# Nanobody swaps against a Lactobacillus PRD domain protein

Target, a Lactobacillus PRD domain protein or one domain of it: MWSFLMQKQTKNKLNMLLQAGKINDLDVEFLNEIDNDLSKYDDGNKEEMLLIHVAMTISRQRNNEMIDVMPADLWQQIENKPVFQRAKQYWLEKKAKSPIILSKDEDQYIIMHIVNVLSKGGH

Starting nanobody (VHH), 125 residues: AVQLQASGGGFVQPGGSLRLSCAASGFPFRLLYFGWFRQAPGKEREFVSAISGRGGRTYYADSVKGRFTISRDNSKNTVYLQMNSLRAEDTATYYCAAQFYGGPLSPEQELYMYWGQGTQVTVSS

The predicted pose of the binder on its target:
């Protein structure tokens, strides 16, 4: 069951992935933990993108699917954000609790989404 | 949120051509994968075409291959569907949709999280 604090629109999109078999109940628990940690930093829009991307990362990994390489110029912009080190540290710690082992190829995209979530809030 | 606005539909005779456009905003355009889907009255929505974030990979339903071309213009944040040699069976509402998670292009509509308004294409004598 999704967190009660999670935005309704986000729940709807994640439920579509759950019903389609792209994620499972252990993934729901993992995504709820991320929502509990980060929902306070965002109006809901950027956190929705993060949660959907993590769900799709899990689905890709289970299906042995690859992801496009992030454009280097976009990644460089992300690395220069004030919250970058905080976002990177959070993801490396949280990634270790994932229900499955997640590819390093996904890290840049997920860190980008976390940077976006943290950039407006500060705290 | 990703915002998608489809346009360019209209009435055309069999054998004619139309170009659909889908303008996108709200996320870095180069990280969005796009798909075109269509739905005729009384039928299920079906996949038409898809394009990757950097435009290097495309995918087409068998029914449109060779007649339709998907493309993107990153400077205008817009995706196009060039439809040539149109047939009556191409009559449908056409939808653009976005998938912003890289990876293999997919015809599965469940993987497209954001959808534009439809634009009507009518092919008739």
């Amino acid at each position: 069951m999704w967190s009660f604090l999670m935005q309704k629109q986000t729940k709807n999109k994640l439920n579509m992935l759950l019903q389609a078999g792209k994620i499972n109940d252990l993934d729901v628990e993992f995504l709820n933990e991320i929502d509990n940690d980060l929902s306070k930093y965002d109006d809901g829009n950027k956190e929705e993108m993060l949660l959907i991307h993590v769900a799709m990362t899990i689905s890709r990994q289970r299906n042995n699917e690859m992801i496009d390489v992030m454009p280097a110029d976009l990644w460089q912009q992300i690395e220069n954000k004030p919250v970058f080190q905080r976002a990177k540290q959070y993801w490396l710690e949280k990634k270790a609790k994932s229900p499955i082992i997640l590819s390093k190829d996904e890290d840049q995209y997920i860190i980008m989404h976390i940077v976006n979530v943290l950039s407006k809030g500060g705290h | 949120a990703v915002q998608l606005q489809a346009s360019g539909g209209g009435f055309v005779q069999p054998g004619g051509s139309l170009r659909l456009s889908c303008a996108a905003s709200g996320f870095p355009f180069r990280l969005l994968y796009f798909g075109w889907f269509r739905q005729a009255p009384g039928k299920e929505r079906e996949f038409v075409s898809a394009i990757s974030g950097r435009g290097g990979r495309t995918y087409y339903a068998d029914s449109v291959k060779g007649r339709f071309t998907i493309s993107r213009d990153n400077s205008k944040n817009t995706v196009y569907l060039q439809m040539n040699s149109l047939r009556a069976e191409d009559t449908a509402t056409y939808y653009c949709a976005a998938q912003f998670y890289g990876g293999p292009l997919s015809p599965e509509q469940e993987l497209y999280m954001y959808w534009g308004q439809g634009t009507q294409v009518t092919v008739s004598s």

The site combined helical surfaces of the target, which carried M49, I52, H53, R60, D73, L74, Y109 and M112, with a loop running from E65 to P71. Residues are numbered sequentially along each chain, not by an antibody scheme. All structures and effects on binding described here were computed, and none was measured.

In the starting model, the binder's CDR1 placed F27 against target M49, M112 and H113, R30 and L31 beside target L74, and Y33 against target D68. In CDR3, binder F100, Y101, L111 and M113 covered the target helix from M49 to M56, and binder E108 formed a salt bridge with target K22. Each swap was made in the binder, on the best design so far, and judged against that design.

Trial 1. R54F was predicted to be tolerated, with no clear change in binding. In CDR2, the arginine had only grazed target V69 and P71, whereas the phenylalanine ring lay against target D68 and P71. Target P71 also gained a contact with binder R30 and lost one with binder L31, so packing may have been redistributed more than increased. The starting design was kept.

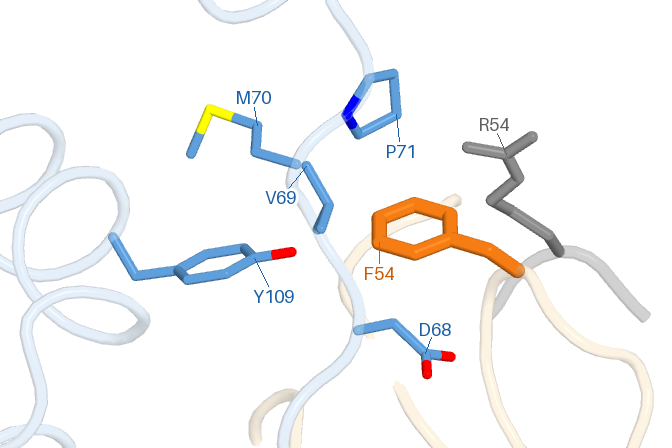
R54F near target D68, V69 and P71, with the old side chain in gray, the new one in orange and target residues in blue. Dashes in these pictures mark polar contacts in a single prediction; the text goes by what most predictions agree on, which may be fewer bonds.

Trial 2. R30N was computed to be unfavorable. This CDR1 arginine had formed a salt bridge with target D73 and rested against target L74, while the asparagine could not be placed reliably in the model. Asparagine is short and uncharged, so it probably could replace neither the ion pair nor the packing. R30 stayed.

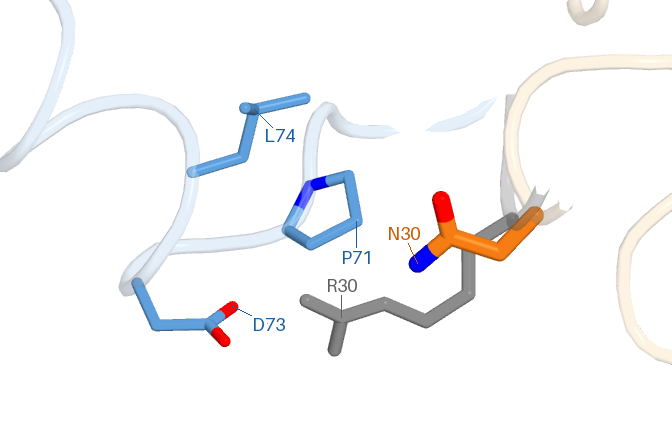
R30N beside target P71, D73 and L74.

Trial 3. With L31F, the design was predicted to bind far worse. The leucine, also in CDR1, had sat in a hydrophobic patch formed by target P71, L74, Y109 and M112. No dependable pose emerged with phenylalanine. Its large, flat ring may have been the wrong shape for a space that suited a branched aliphatic side chain, and the swap was dropped.

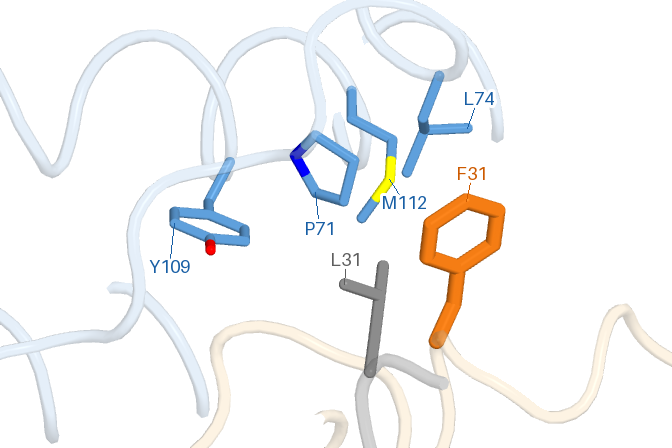
L31F among target P71, L74, Y109 and M112.

Trial 4. Y114F left predicted binding about the same. Removing the hydroxyl from this CDR3 residue removed its hydrogen bond to target E48, and the remaining ring leaned on target M49. Either the hydrogen bond was worth little or the nonpolar contact made up for it. The swap was not carried forward.

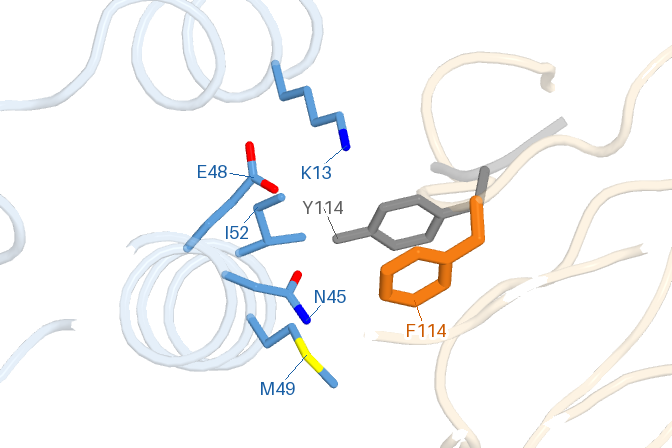
Y114F with target E48, M49 and neighboring residues.

Trial 5. G103L was computed to be neutral. The CDR3 glycine had made only glancing contact with target R60, M66 and I67. Leucine reached target I52, and the binder shifted on the site. Binder R54 gained a salt bridge with target D68, and binder Y101 packed against D68 and hydrogen-bonded to its backbone. In exchange, binder Y33 lost its hydrogen bond to D68, while binder L31 and Y101 lost their packing against target P71 and H53, respectively. The gains and losses seemed to cancel, and the leucine was not kept.

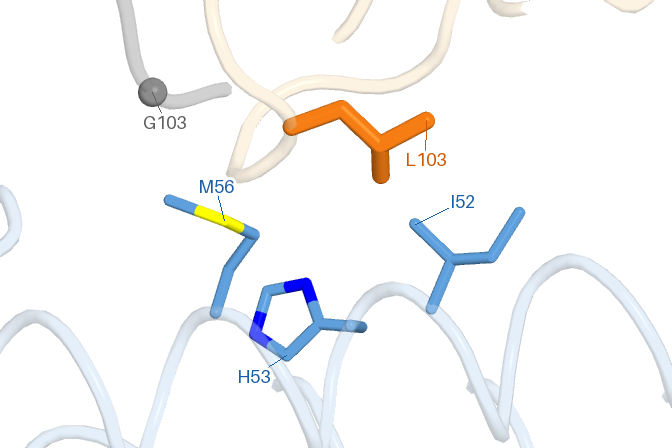
G103L near target I52, H53 and M56, with the old binder laid onto the new pose.

Trial 6. R30H was predicted to be damaging. Where arginine had engaged target D73 and L74, the placement of histidine was uncertain. Histidine is shorter and mostly uncharged at neutral pH, which probably made it a poor partner for the aspartate. The starting design remained the best so far.

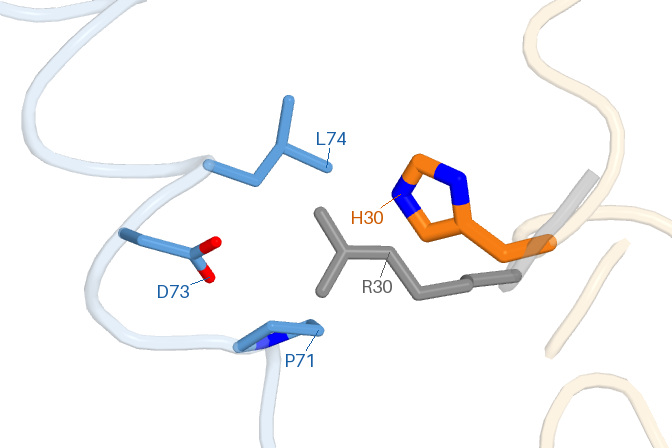
R30H next to target P71, D73 and L74.

Trial 7. L31S was computed to be strongly unfavorable. The model gave no trustworthy arrangement to replace the leucine's contacts with target P71, L74, Y109 and M112. A small, polar serine would be expected to leave much of that hydrophobic surface uncovered. Leucine was retained.

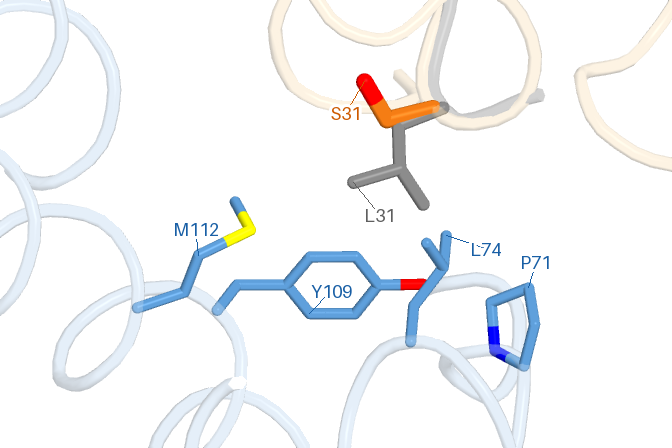
L31S near target P71, L74, Y109 and M112, with the variant laid onto the earlier design's pose.

Trial 8. R54W was predicted to be tolerated but brought no advantage. Like phenylalanine, tryptophan turned the arginine's light touch on the target loop into packing against D68 and P71, and binder L31 again lost its contact with target P71. The similar results for two aromatic rings suggested that extra bulk here added little overall. The swap was set aside.

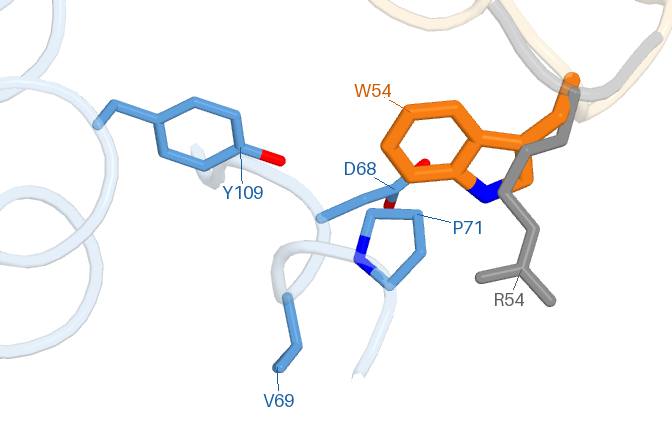
R54W alongside target D68, V69, P71 and Y109.

Trial 9. The L31G variant was predicted to bind much worse. Glycine had no side chain to offer the patch around target L74, Y109 and M112, and its pose could not be established. It may also have loosened CDR1. Together with the phenylalanine and serine results, this suggested that the patch needed both nonpolar surface and a close fit, and L31 stayed.

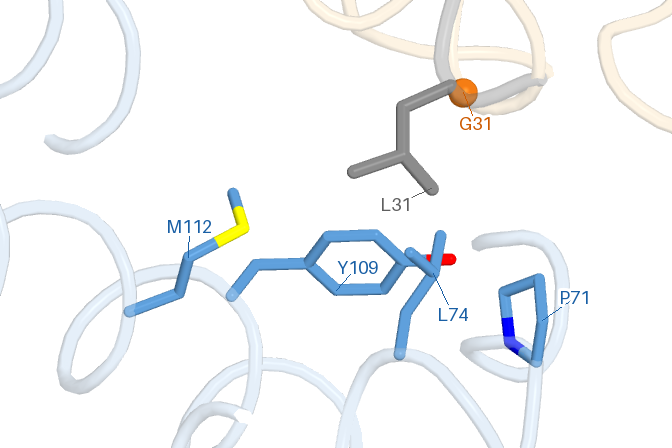
L31G near target P71, L74, Y109 and M112, with the variant superimposed on the earlier design's pose.

Trial 10. G103P was predicted to be advantageous. The contacts did not explain the gain: glycine had brushed target R60, M66 and I67, proline only brushed target R60 and E65, and binder Y114 lost its hydrogen bond to target E48. Proline restricts the backbone far more than glycine or leucine does, so it may have held CDR3 in a shape suited to the site. The G103P variant became the best design so far.

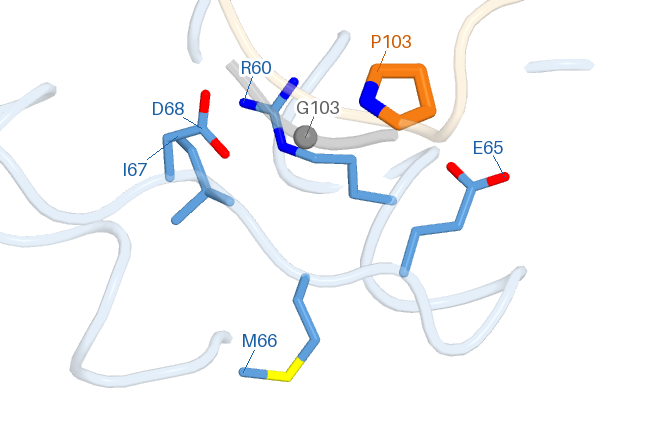
G103P beside target R60 and the stretch from E65 to D68.

Trial 11. Y101G, made on the design carrying G103P, was computed to make little difference. In that design the CDR3 tyrosine lay against target H53, I67 and Y109, and its backbone hydrogen-bonded to target R60. Glycine kept only faint contact with H53, R60 and I67, while binder L31 picked up target M70. Despite its contacts, the ring appeared to contribute little net benefit. The swap was not adopted.

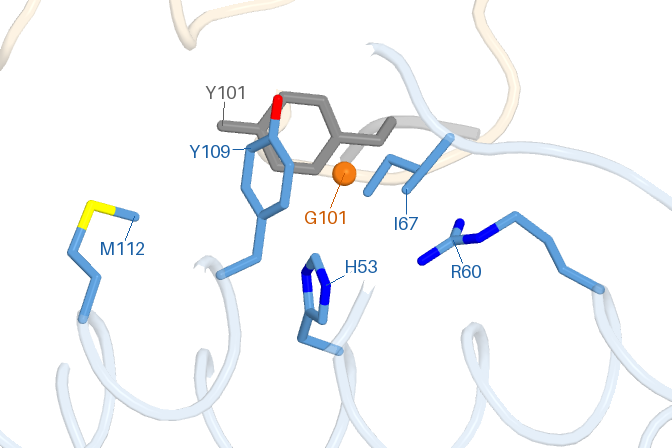
Y101G with target H53, R60, I67 and Y109.

Trial 12. With R30V, predicted binding was worse. Valine made no lasting contact with the target, so both the salt bridge to D73 and the packing against L74 disappeared. A new contact between binder E110 and target M16 did not make up the difference. Although hydrophobic, valine was probably too short to reach L74, and it had no charge for D73. Arginine was kept.

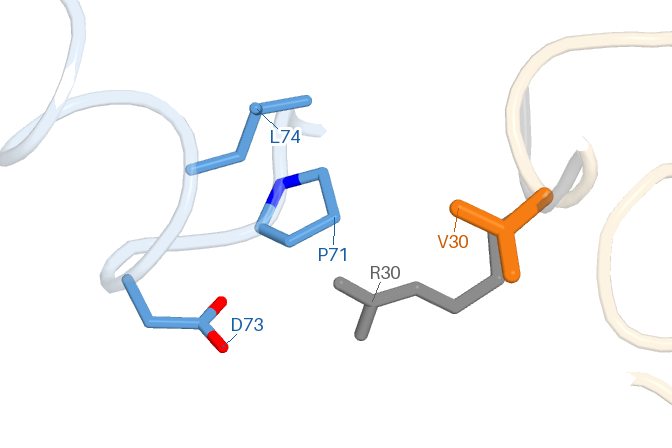
R30V near target P71, D73 and L74.

Trial 13. Y101L was predicted to be tolerated, with binding about level. Leucine preserved the backbone hydrogen bond to target R60 and the packing against target I67 and Y109, though not against H53. Binder Y114 also regained its hydrogen bond to target E48. As with glycine, the result implied that this position did not depend on an aromatic ring. The best design so far kept its tyrosine.

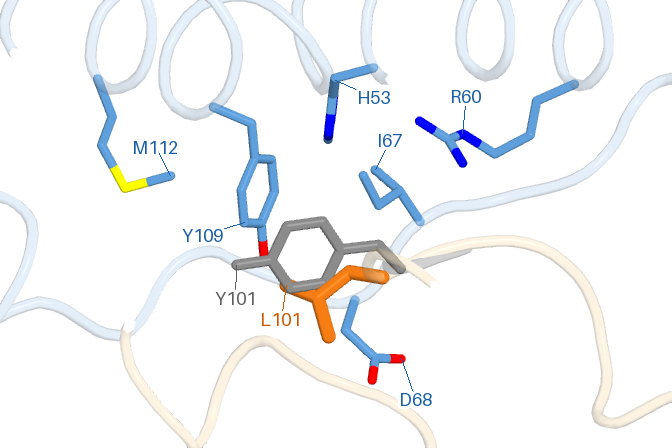
Y101L among target H53, R60, I67 and Y109.

Trial 14. R30K was predicted to be severely damaging. Lysine kept the positive charge, yet the model found no reliable counterpart to the arginine's contacts with target D73 and L74. Charge alone therefore seemed insufficient, and arginine's reach and flat guanidinium group, which can form paired hydrogen bonds with a carboxylate, may have mattered. The contacts did not show why lysine fared worse than asparagine, histidine or valine. The swap was discarded.

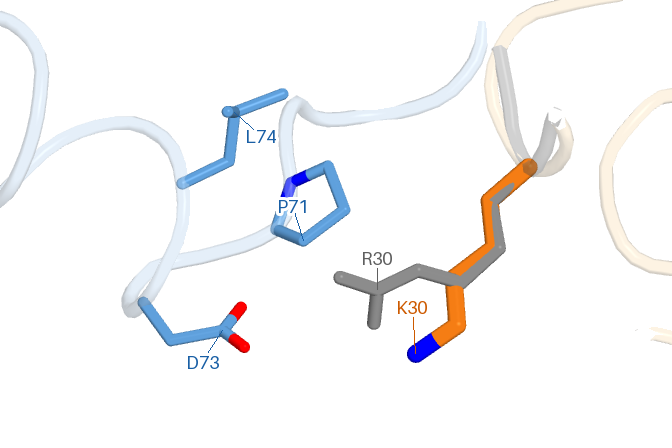
R30K alongside target P71, D73 and L74.

Trial 15. F34I was computed to be strongly favorable. Neither phenylalanine nor isoleucine at this CDR1 position made steady contact with the target, so the effect was presumably indirect. Binder P28 gained packing against target L74, and the backbone of binder P103 gained a hydrogen bond to target R60. Meanwhile, binder L111 came away from target M56, and binder M113 lost a backbone hydrogen bond to target K13. This position usually points into the nanobody core, where a smaller, branched side chain could have adjusted how the loops sat, although the contacts alone did not account for so large a gain. The swap was kept.

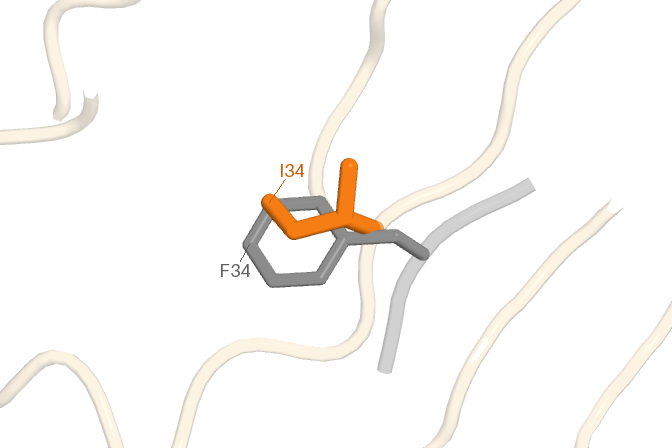
F34I in the binder, with no target residue close enough to be drawn.

The best design overall was G103P+F34I. It was predicted to bind far better than the starting nanobody, and its interface was modelled with confidence.

Final sequence: AVQLQASGGGFVQPGGSLRLSCAASGFPFRLLYIGWFRQAPGKEREFVSAISGRGGRTYYADSVKGRFTISRDNSKNTVYLQMNSLRAEDTATYYCAAQFYGPPLSPEQELYMYWGQGTQVTVSS

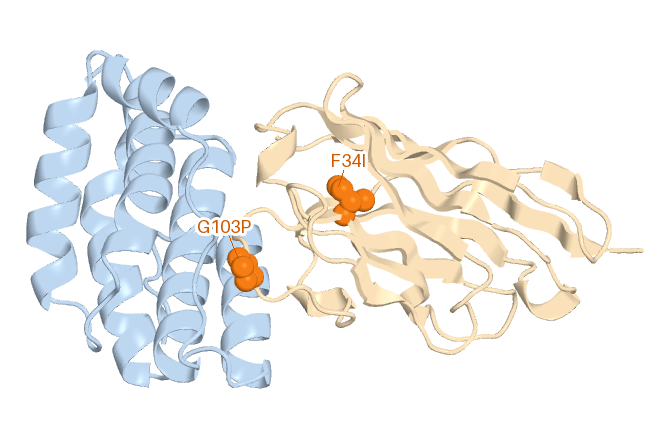
The whole final complex, with the target in pale blue, the binder in pale orange and the side chains of G103P+F34I as orange spheres.

Against this target, the predictions most clearly favored arginine at binder position 30, paired with target D73 and lying against L74, and leucine at binder position 31, fitted against target L74, Y109 and M112. The swaps to avoid were asparagine, histidine, valine and especially lysine at 30, and phenylalanine, serine and glycine at 31. Keeping only the charge or only the hydrophobic character was not enough.

In the final model, the aromatic binder residues F27 and F100 also covered the area around target M49 and H113, and binder M113 lay against target K13, L17 and I52. Binder Y33 hydrogen-bonded to target D68, and binder E108 paired with target K22. These positions were never varied, so their side-chain needs remained untested. Binder positions 54, 101 and 114 accepted the swaps tried, and added packing from a larger side chain at 54 or 103 brought no predicted gain.

The predictions instead favored proline at binder position 103 and isoleucine at 34, which probably acted by shaping the loops, with R30 and L31 left in place.